Q: The target is the ferritin-like metal-binding protein YciE from Chryseolinea: MKYNINSLEEALVVELGTLYQAEAKLKEGLSKMTAIIHSARLRDILKRYLESCDPKRTKIDRVFSYLNREPRSCHTHVVDELINELYNRVQYAHDPAVLDHVFVGELLRISQYKASAYEASLNYVETLGLETPAALLETIVHWEKNNERELLELFFHEWTEERVLL

The starting nanobody, numbered sequentially like the target, is: QVQLVESGGGSAQPGGSLRLSCAVSGSIDSILRVGWFRQAPGKQRELVARILVPVDNANYADSVKGRFTISRDNGWNTVYLQSNSLKPEDSAVYYCNVETRNRAANKIDSYWGQGTQVTVSS

Modelled complex:
């Protein structure tokens, strides 16, 4: 089964259940990848991003408590494939700067996927009139947007200038 | 500080198998990627199979998927390439490659073996 999504509450439960598992898989799948990154700034960004995974899961647990529901174990096909694609592209990157750029590109896709999913969840809780869940999810959305901004600043501003000087 | 010795090359008939080995010695505490490349005469060296060591994830060139398997021992002292269903186009010199993090210089060092010849008769 699968879900019979005939209400915004069911849509919310499905989305947050998926994100709950996705945060754990992301932390596990990328935690050791700091060893392969050349840029110290990118390593710092990644470490902080992965450290935020458990707090996000805690906030999701609190939303489930407000709903009087339990997080379901959900399949995370999208995040699984994004992580696999990141691994695959890193395998073909031979130049250190290229490897870091490829890594950021894939991490941006992961961050943007999660941000979009959290924003949908936020819309659902706001439409349902659930103020405390909305505040919790708004915090998570803010965290995802900050990570995206840091990656874009590194990707399009800092590294573009370094490449010109090289 | 990393030394690589390949073995297991030789001649095979089409459809045959060979198992290549790469003995890895030296400092192994920062190994990032290990793998096999090959180079046929007049062609560029190409990736065959590689393991992303921190996450133990293997990737394969499309031309060898389903026929070749990269593996290793638990200590990363030996990396293997099991080459099955060999074809004449698999004929090449096969090189073992190891990449390590050089934290002092903030770069990745790359080490290569001398290569082992694989010849598949046409």
């Amino acid at each position: 089964m699968k879900y019979n999504i005939n209400s915004l509450e069911e849509a919310l439960v499905v989305e947050l259940g998926t994100l709950y598992q996705a945060e754990a898989k992301l932390k596990e799948g990328l935690s050791k990848m700091t060893a392969i990154i050349h840029s110290a700034r990118l390593r710092d960004i990644l470490k902080r991003y992965l450290e935020s995974c458990d707090p996000k899961r805690t906030k999701i647990d609190r939303v489930f408590s407000y709903l009087n529901r339990e997080p379901r174990s959900c399949h995370t096909h999208v995040v699984d494939e994004l992580i696999n694609e990141l691994y695959n592209r890193v395998q073909y990157a031979h130049d250190p700067a290229v490897l870091d750029h490829v890594f950021v590109g894939e991490l941006l896709r992961i961050s943007q996927y999660k941000a979009s999913a959290y924003e949908a969840s936020l819309n659902y809780v706001e439409t349902l009139g659930l103020e405390t869940p909305a505040a919790l999810l708004e915090t998570i959305v803010h965290w995802e947007k900050n990570n995206e901004r840091e990656l874009l600043e590194l990707f399009f501003h800092e590294w573009t200038e370094e490449r010109v000087l090289l | 500080q990393v030394q690589l010795v390949e073995s297991g090359g030789g001649s095979a008939q089409p459809g045959g198998s060979l198992r290549l080995s790469c003995a890895v010695s030296g400092s192994i505490d920062s190994i990032l990627r290990v793998g096999w490349f090959r180079q046929a005469p007049g062609k560029q060296r190409e990736l065959v199979a590689r393991i992303l060591v921190p996450v133990d994830n293997a990737n394969y060139a499309d031309s060898v998927k389903g026929r070749f398997t990269i593996s290793r021992d638990n200590g990363w002292n030996t990396v293997y390439l099991q080459s099955n269903s060999l074809k004449p186009e698999d004929s090449a010199v096969y090189y073992c490659n190891v990449e390590t993090r050089n934290r002092a210089a903030n770069k990745i060092d790359s080490y290569w073996g001398q290569g082992t010849q694989v010849t598949v008769s046409s």

A: Every structure and effect on binding here is predicted, not measured.

Q: The binder's Arg101, in CDR3, hydrogen-bonds to the target backbone at Ala35, Ile36 and Ile37, near target Arg43. Does isoleucine in place of Arg101 disrupt association?

A: No, predicted association improves, and this becomes the running best. Ile101 packs against target Ile36, and other contacts shift, with binder Leu32 trading target Ala35 for Leu99. Nonpolar packing and less charge repulsion probably outweigh the lost hydrogen bonds.

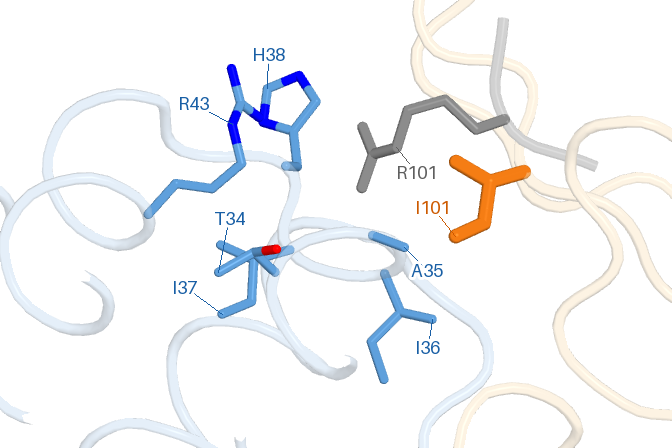
Isoleucine (orange) in place of Arg101 (gray), with target Thr34 through His38 and Arg43 in blue. In every panel, a dashed line is a polar contact in that particular model; the discussion ignores those that don't recur across predictions.

Q: Binder Asp29, in CDR1, has no steady target contact. Can I put serine in its place without losing binding?

A: Yes, predicted binding holds steady. Serine finds no partner either, and the running best keeps aspartate.

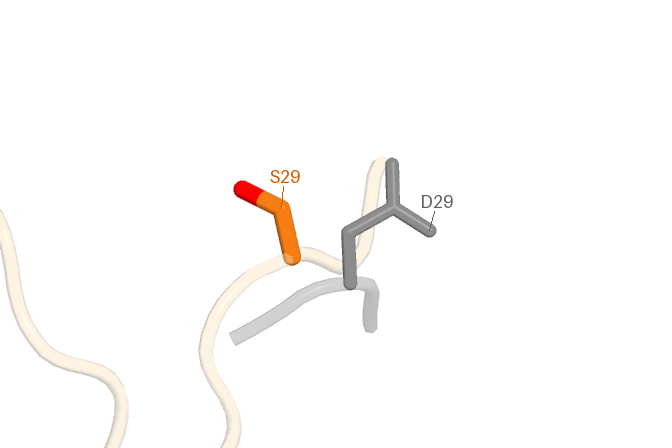
Serine in place of Asp29, with no target residue close enough to draw.

Q: Binder Lys107, in CDR3, grazes target Pro96. Does arginine in its place give a tighter hold?

A: Seemingly not; the modelled grip stays similar. Arginine offers the same charge and the same marginal contact, so Lys107 stays.

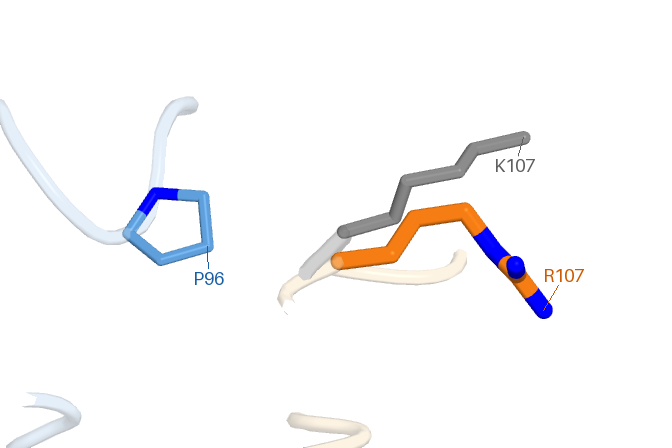
Arginine in place of Lys107, beside target Pro96.

Q: Binder Leu52 rests against target Tyr87, Val90 and Gln91, while Asn59 hydrogen-bonds to target Tyr92. Binder Arg103 bonds to the target backbone at Ala35 and Ile37, and Ile108 covers target His94, Asp95 and Pro96. How do you rate tyrosine in place of Leu52, glutamine in place of Asn59, threonine in place of Arg103 and tryptophan in place of Ile108, together?

A: Negative for predicted affinity, so none is kept. The binder docks differently: Trp108 occupies target Met33, Tyr87, Val90 and Gln91, and Tyr52 meets target Asn84 and Tyr87. Binder Gln59 and Thr103 make little or no contact. The larger rings may not fit the earlier arrangement, but no mutation is isolated.

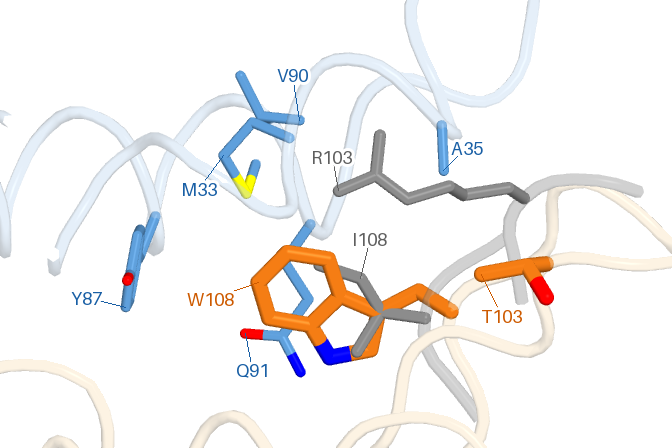
Tryptophan in place of Ile108 and threonine in place of Arg103 near target Met33, Ala35 and Tyr87, with the old binder overlaid on the new pose.

Q: Binder Arg33, in CDR1, hydrogen-bonds to the target backbone at Val90, Gln91 and Ala93. Is glutamine in its place favourable?

A: No, it is predicted to be strongly unfavourable, and Arg33 stays. The variant cannot be placed reliably. Shorter, neutral glutamine probably cannot reproduce arginine's bonds to several backbone carbonyls.

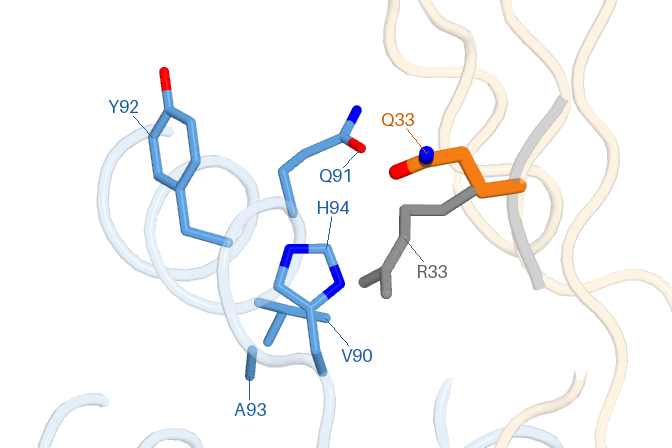
Glutamine in place of Arg33, overlaid on the earlier pose beside target Val90 through His94.

Q: In CDR2, Leu52 contacts target Tyr87, Val90 and Gln91, and Val55 contacts target Met33 and Tyr87. Does tryptophan in place of Leu52, with glutamate in place of Val55, disrupt association?

A: Yes, predicted association suffers badly, and both are dropped. No dependable docking emerges. Extra bulk, a charge against this largely nonpolar patch, or both could be responsible.

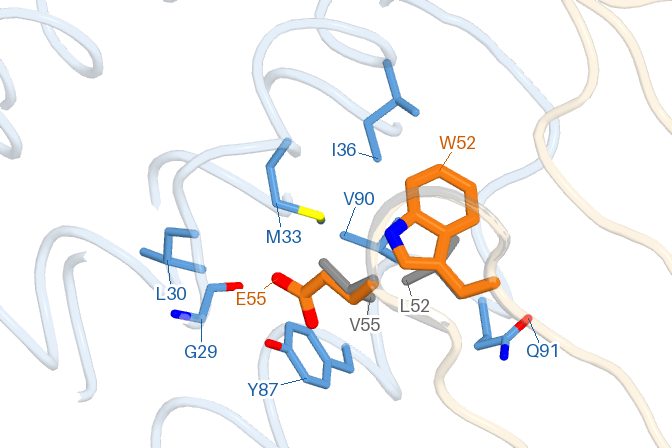
Tryptophan in place of Leu52 and glutamate in place of Val55, overlaid on the earlier pose near target Met33, Tyr87 and Val90.

Q: Take asparagine in place of Arg33, glutamine in place of Leu52, isoleucine in place of Val55 and serine in place of Lys107. The originals supply those three backbone bonds, the packing around target Tyr87 and the brush with target Pro96. Can I order this without losing binding?

A: No, predicted binding drops sharply, and the running best stands. There is no trustworthy complex to inspect. Losing Arg33 may be enough, though the other mutations could contribute.

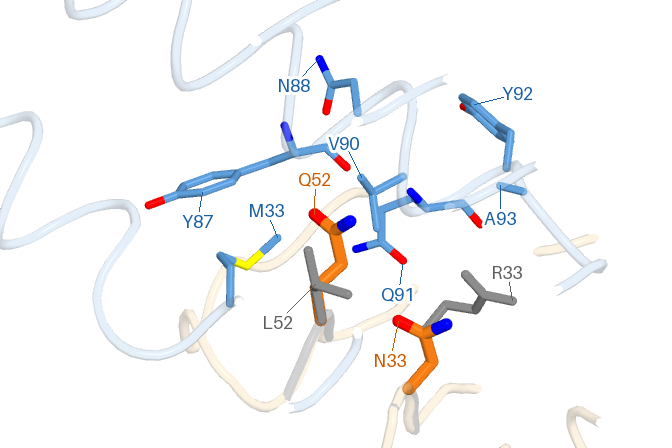
Asparagine in place of Arg33 and glutamine in place of Leu52, overlaid on the earlier pose near target Tyr87, Val90 and Gln91.

Q: Binder Pro54, in CDR2, lies against target Lys32 and Ile36. Does arginine in its place hold on more tightly?

A: Seemingly not; the modelled grip loosens, and proline stays. The binder's placement becomes uncertain. Proline's compact ring may shape the loop, and arginine would also bring positive charge near target Lys32.

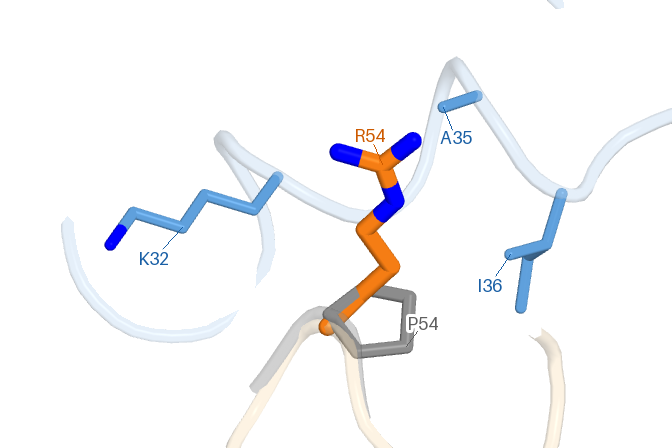
Arginine in place of Pro54, with target Lys32, Ala35 and Ile36.

Q: Binder Asn57, in CDR2, touches target Tyr87 and makes a backbone hydrogen bond to target Gln91. How do you rate phenylalanine in its place?

A: Positive for predicted affinity, so it joins the running best. Phe57 keeps the backbone bond and spreads across target Asn84, Tyr87 and Asn88, while binder Asn59 switches from target Tyr92 to Gln91. The ring probably helps by covering more of the helix.

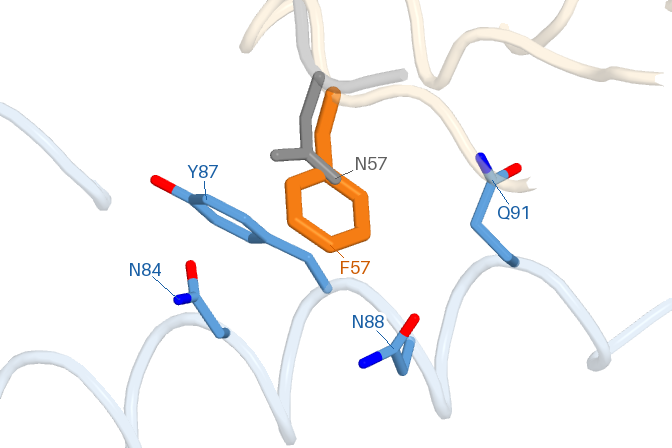
Phenylalanine in place of Asn57, with target Asn84, Tyr87, Asn88 and Gln91.

Q: Binder Ile28 and Ser30 lack steady contacts, Ile101 now meets target Ile36 and His38, and Asn106 skims target His38 and Pro96. Is it favourable to combine leucine in place of Ile28, arginine in place of Ser30, leucine in place of Ile101 and alanine in place of Asn106?

A: Yes, the prediction is favourable, and all four carry forward. Leu101 reaches target Ile36, Ile37, His38 and Pro96, and Arg30 leans on target Ala35. Binder Leu28 and Ala106 gain no contacts. Leucine's different branching may fit better at 101, but the credit cannot be divided.

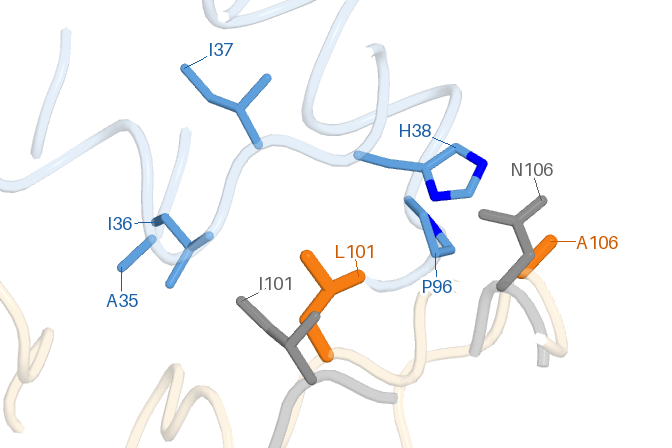
Leucine in place of Ile101 and alanine in place of Asn106, with target Ala35 through His38 and Pro96.

Q: Binder Arg33 still bonds to the target backbone, and Val55 still meets target Met33 and Tyr87. Does glycine in place of Arg33, with histidine in place of Val55, disrupt association?

A: Yes, severely in the prediction, so neither is kept. No reliable binding arrangement appears. Glycine has no side chain to make arginine's bonds, a likely cause, although histidine may also fit poorly.

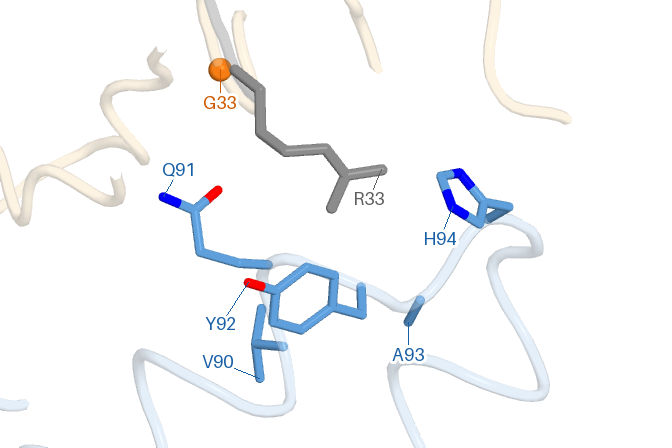
Glycine in place of Arg33, overlaid on the earlier pose beside target Val90 through His94.

Q: Binder Arg30 touches target Ala35, and Leu32 touches target Ile36 and Leu99. Binder Arg50 bonds to the target backbone at Gln91, as Arg103 does at Thr34, Ala35 and Ile37. Can I safely order isoleucine in place of Arg30, tryptophan in place of Leu32, tyrosine in place of Arg50 and proline in place of Arg103?

A: No, binding is expected to fall steeply, and the running best is unchanged. Trp32 adds contact with target Val90, but binder Ile30, Tyr50 and Pro103 hardly reach the target, and Arg33 loses its bond to target Val90. The lost backbone bonds plausibly outweigh the added packing.

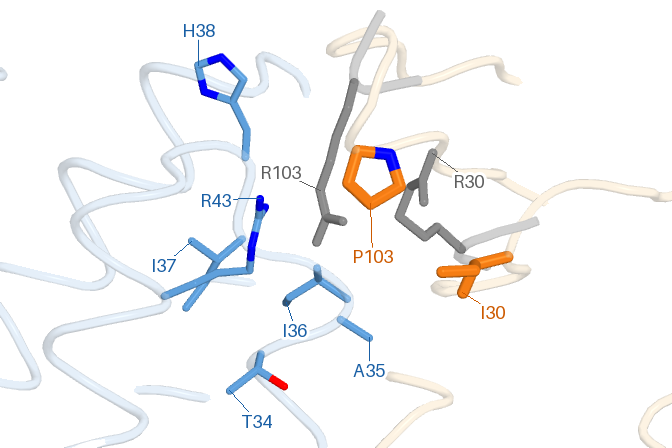
Proline in place of Arg103 and isoleucine in place of Arg30, with target Thr34 through His38 and Arg43.

Q: Binder Ile31, in CDR1, just brushes target Ile36. Does leucine in its place tighten the hold?

A: Seemingly not; the computed grip is similar. Leucine is equally peripheral, and this variant is set aside.

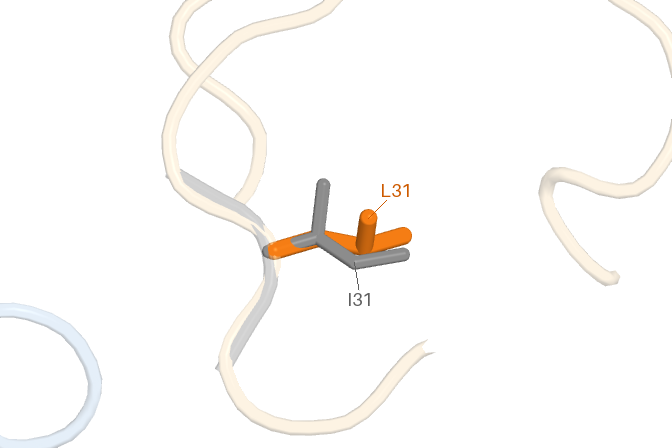
Leucine in place of Ile31, with no target residue close enough to draw.

Q: Binder Val53, in CDR2, has no lasting target contact. How do you rate alanine in its place, together with leucine in place of the peripheral Ile31?

A: Positive for predicted affinity, and both enter the running best. Ala53 makes no steady contact and Leu31 only grazes target Ile36, so contacts do not explain the gain. Since Leu31 alone is neutral, Ala53 or the pairing seems responsible.

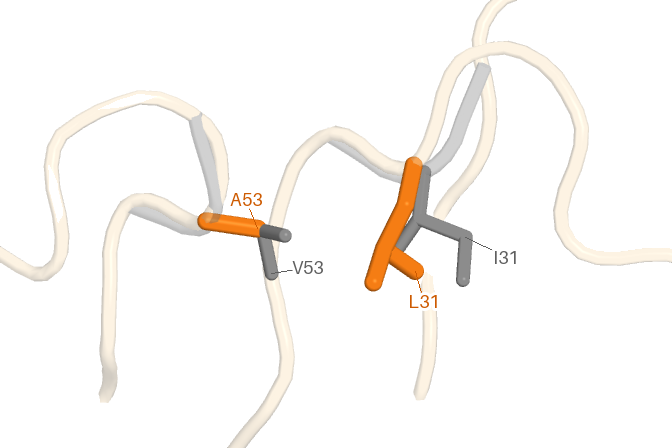
Leucine in place of Ile31 and alanine in place of Val53, with no target residue close enough to draw.

Q: Binder Pro54 still sits against target Lys32 and Ile36. Is valine in its place favourable?

A: No, it is predicted to be unfavourable, and proline remains. Valine keeps target Ile36 but loses Lys32. With both a charged and a nonpolar replacement faring worse, proline's shape or rigidity probably matters.

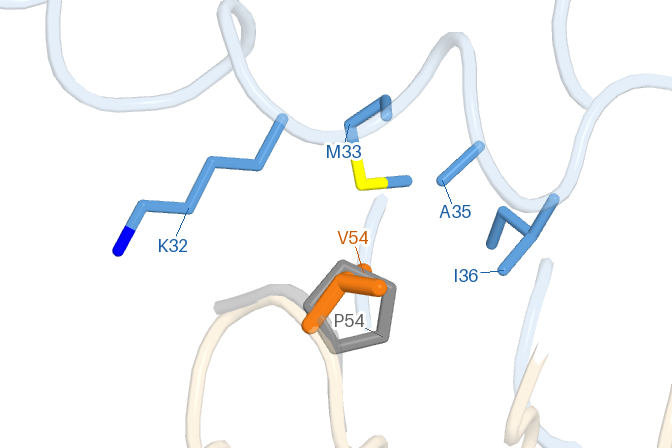
Valine in place of Pro54, with target Lys32, Met33, Ala35 and Ile36.

Q: Binder Arg33 bonds to target Val90, Gln91 and Ala93, and Ile108 rests on target His94 through Pro96. Does leucine in place of Arg33, with tyrosine in place of Ile108, disrupt association?

A: Yes, predicted association is far weaker, and both are rejected. The binder finds no convincing position. Leucine's side chain cannot hydrogen-bond, which fits the other losses at 33, but tyrosine's share is unknown.

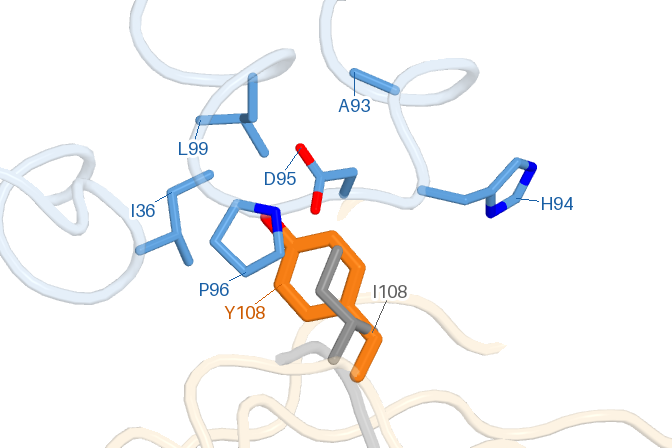
Tyrosine in place of Ile108, overlaid on the earlier pose near target His94, Asp95 and Pro96.

Q: Which design is best overall?

A: The variant that adds Leu31 and Ala53 to Leu28, Arg30, Phe57, Leu101 and Ala106. It is predicted to bind far better than the start, with a confidently modelled interface.

Its sequence is: QVQLVESGGGSAQPGGSLRLSCAVSGSLDRLLRVGWFRQAPGKQRELVARILAPVDFANYADSVKGRFTISRDNGWNTVYLQSNSLKPEDSAVYYCNVETLNRAAAKIDSYWGQGTQVTVSS

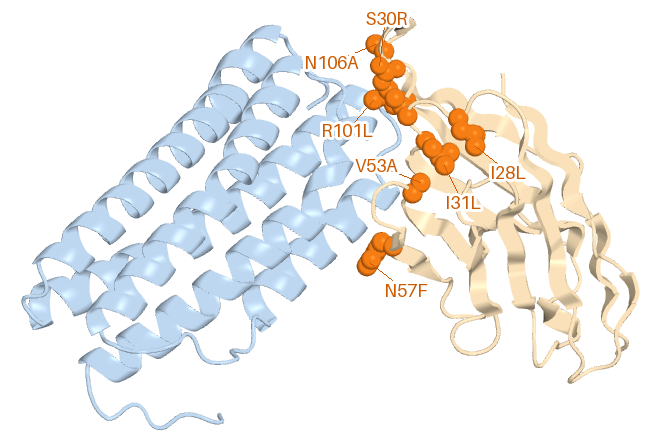
The final complex, with the target pale blue, the binder pale orange and side chains that differ from the start as orange spheres.

Q: What does this target want from a binder?

A: The predictions favour arginines that hydrogen-bond to its backbone. The evidence is clearest for binder Arg33, since every variant lacking it fares far worse. Binder Arg50 and Arg103 make similar bonds, but are only replaced alongside other mutations.

They also favour well-fitted nonpolar side chains: binder Leu101 against target Ile36 through His38 and Pro96, Phe57 against target Tyr87 and Asn88, and Pro54 against target Lys32 and Ile36. Binder Leu32, Leu52, Val55 and Ile108 complete the packing.

They argue against replacing binder Arg33 or Pro54, or returning arginine to position 101. Large aromatics at binder positions 52 and 108, and polar residues at 52 and 55, also look risky, though that evidence comes only from combined mutations.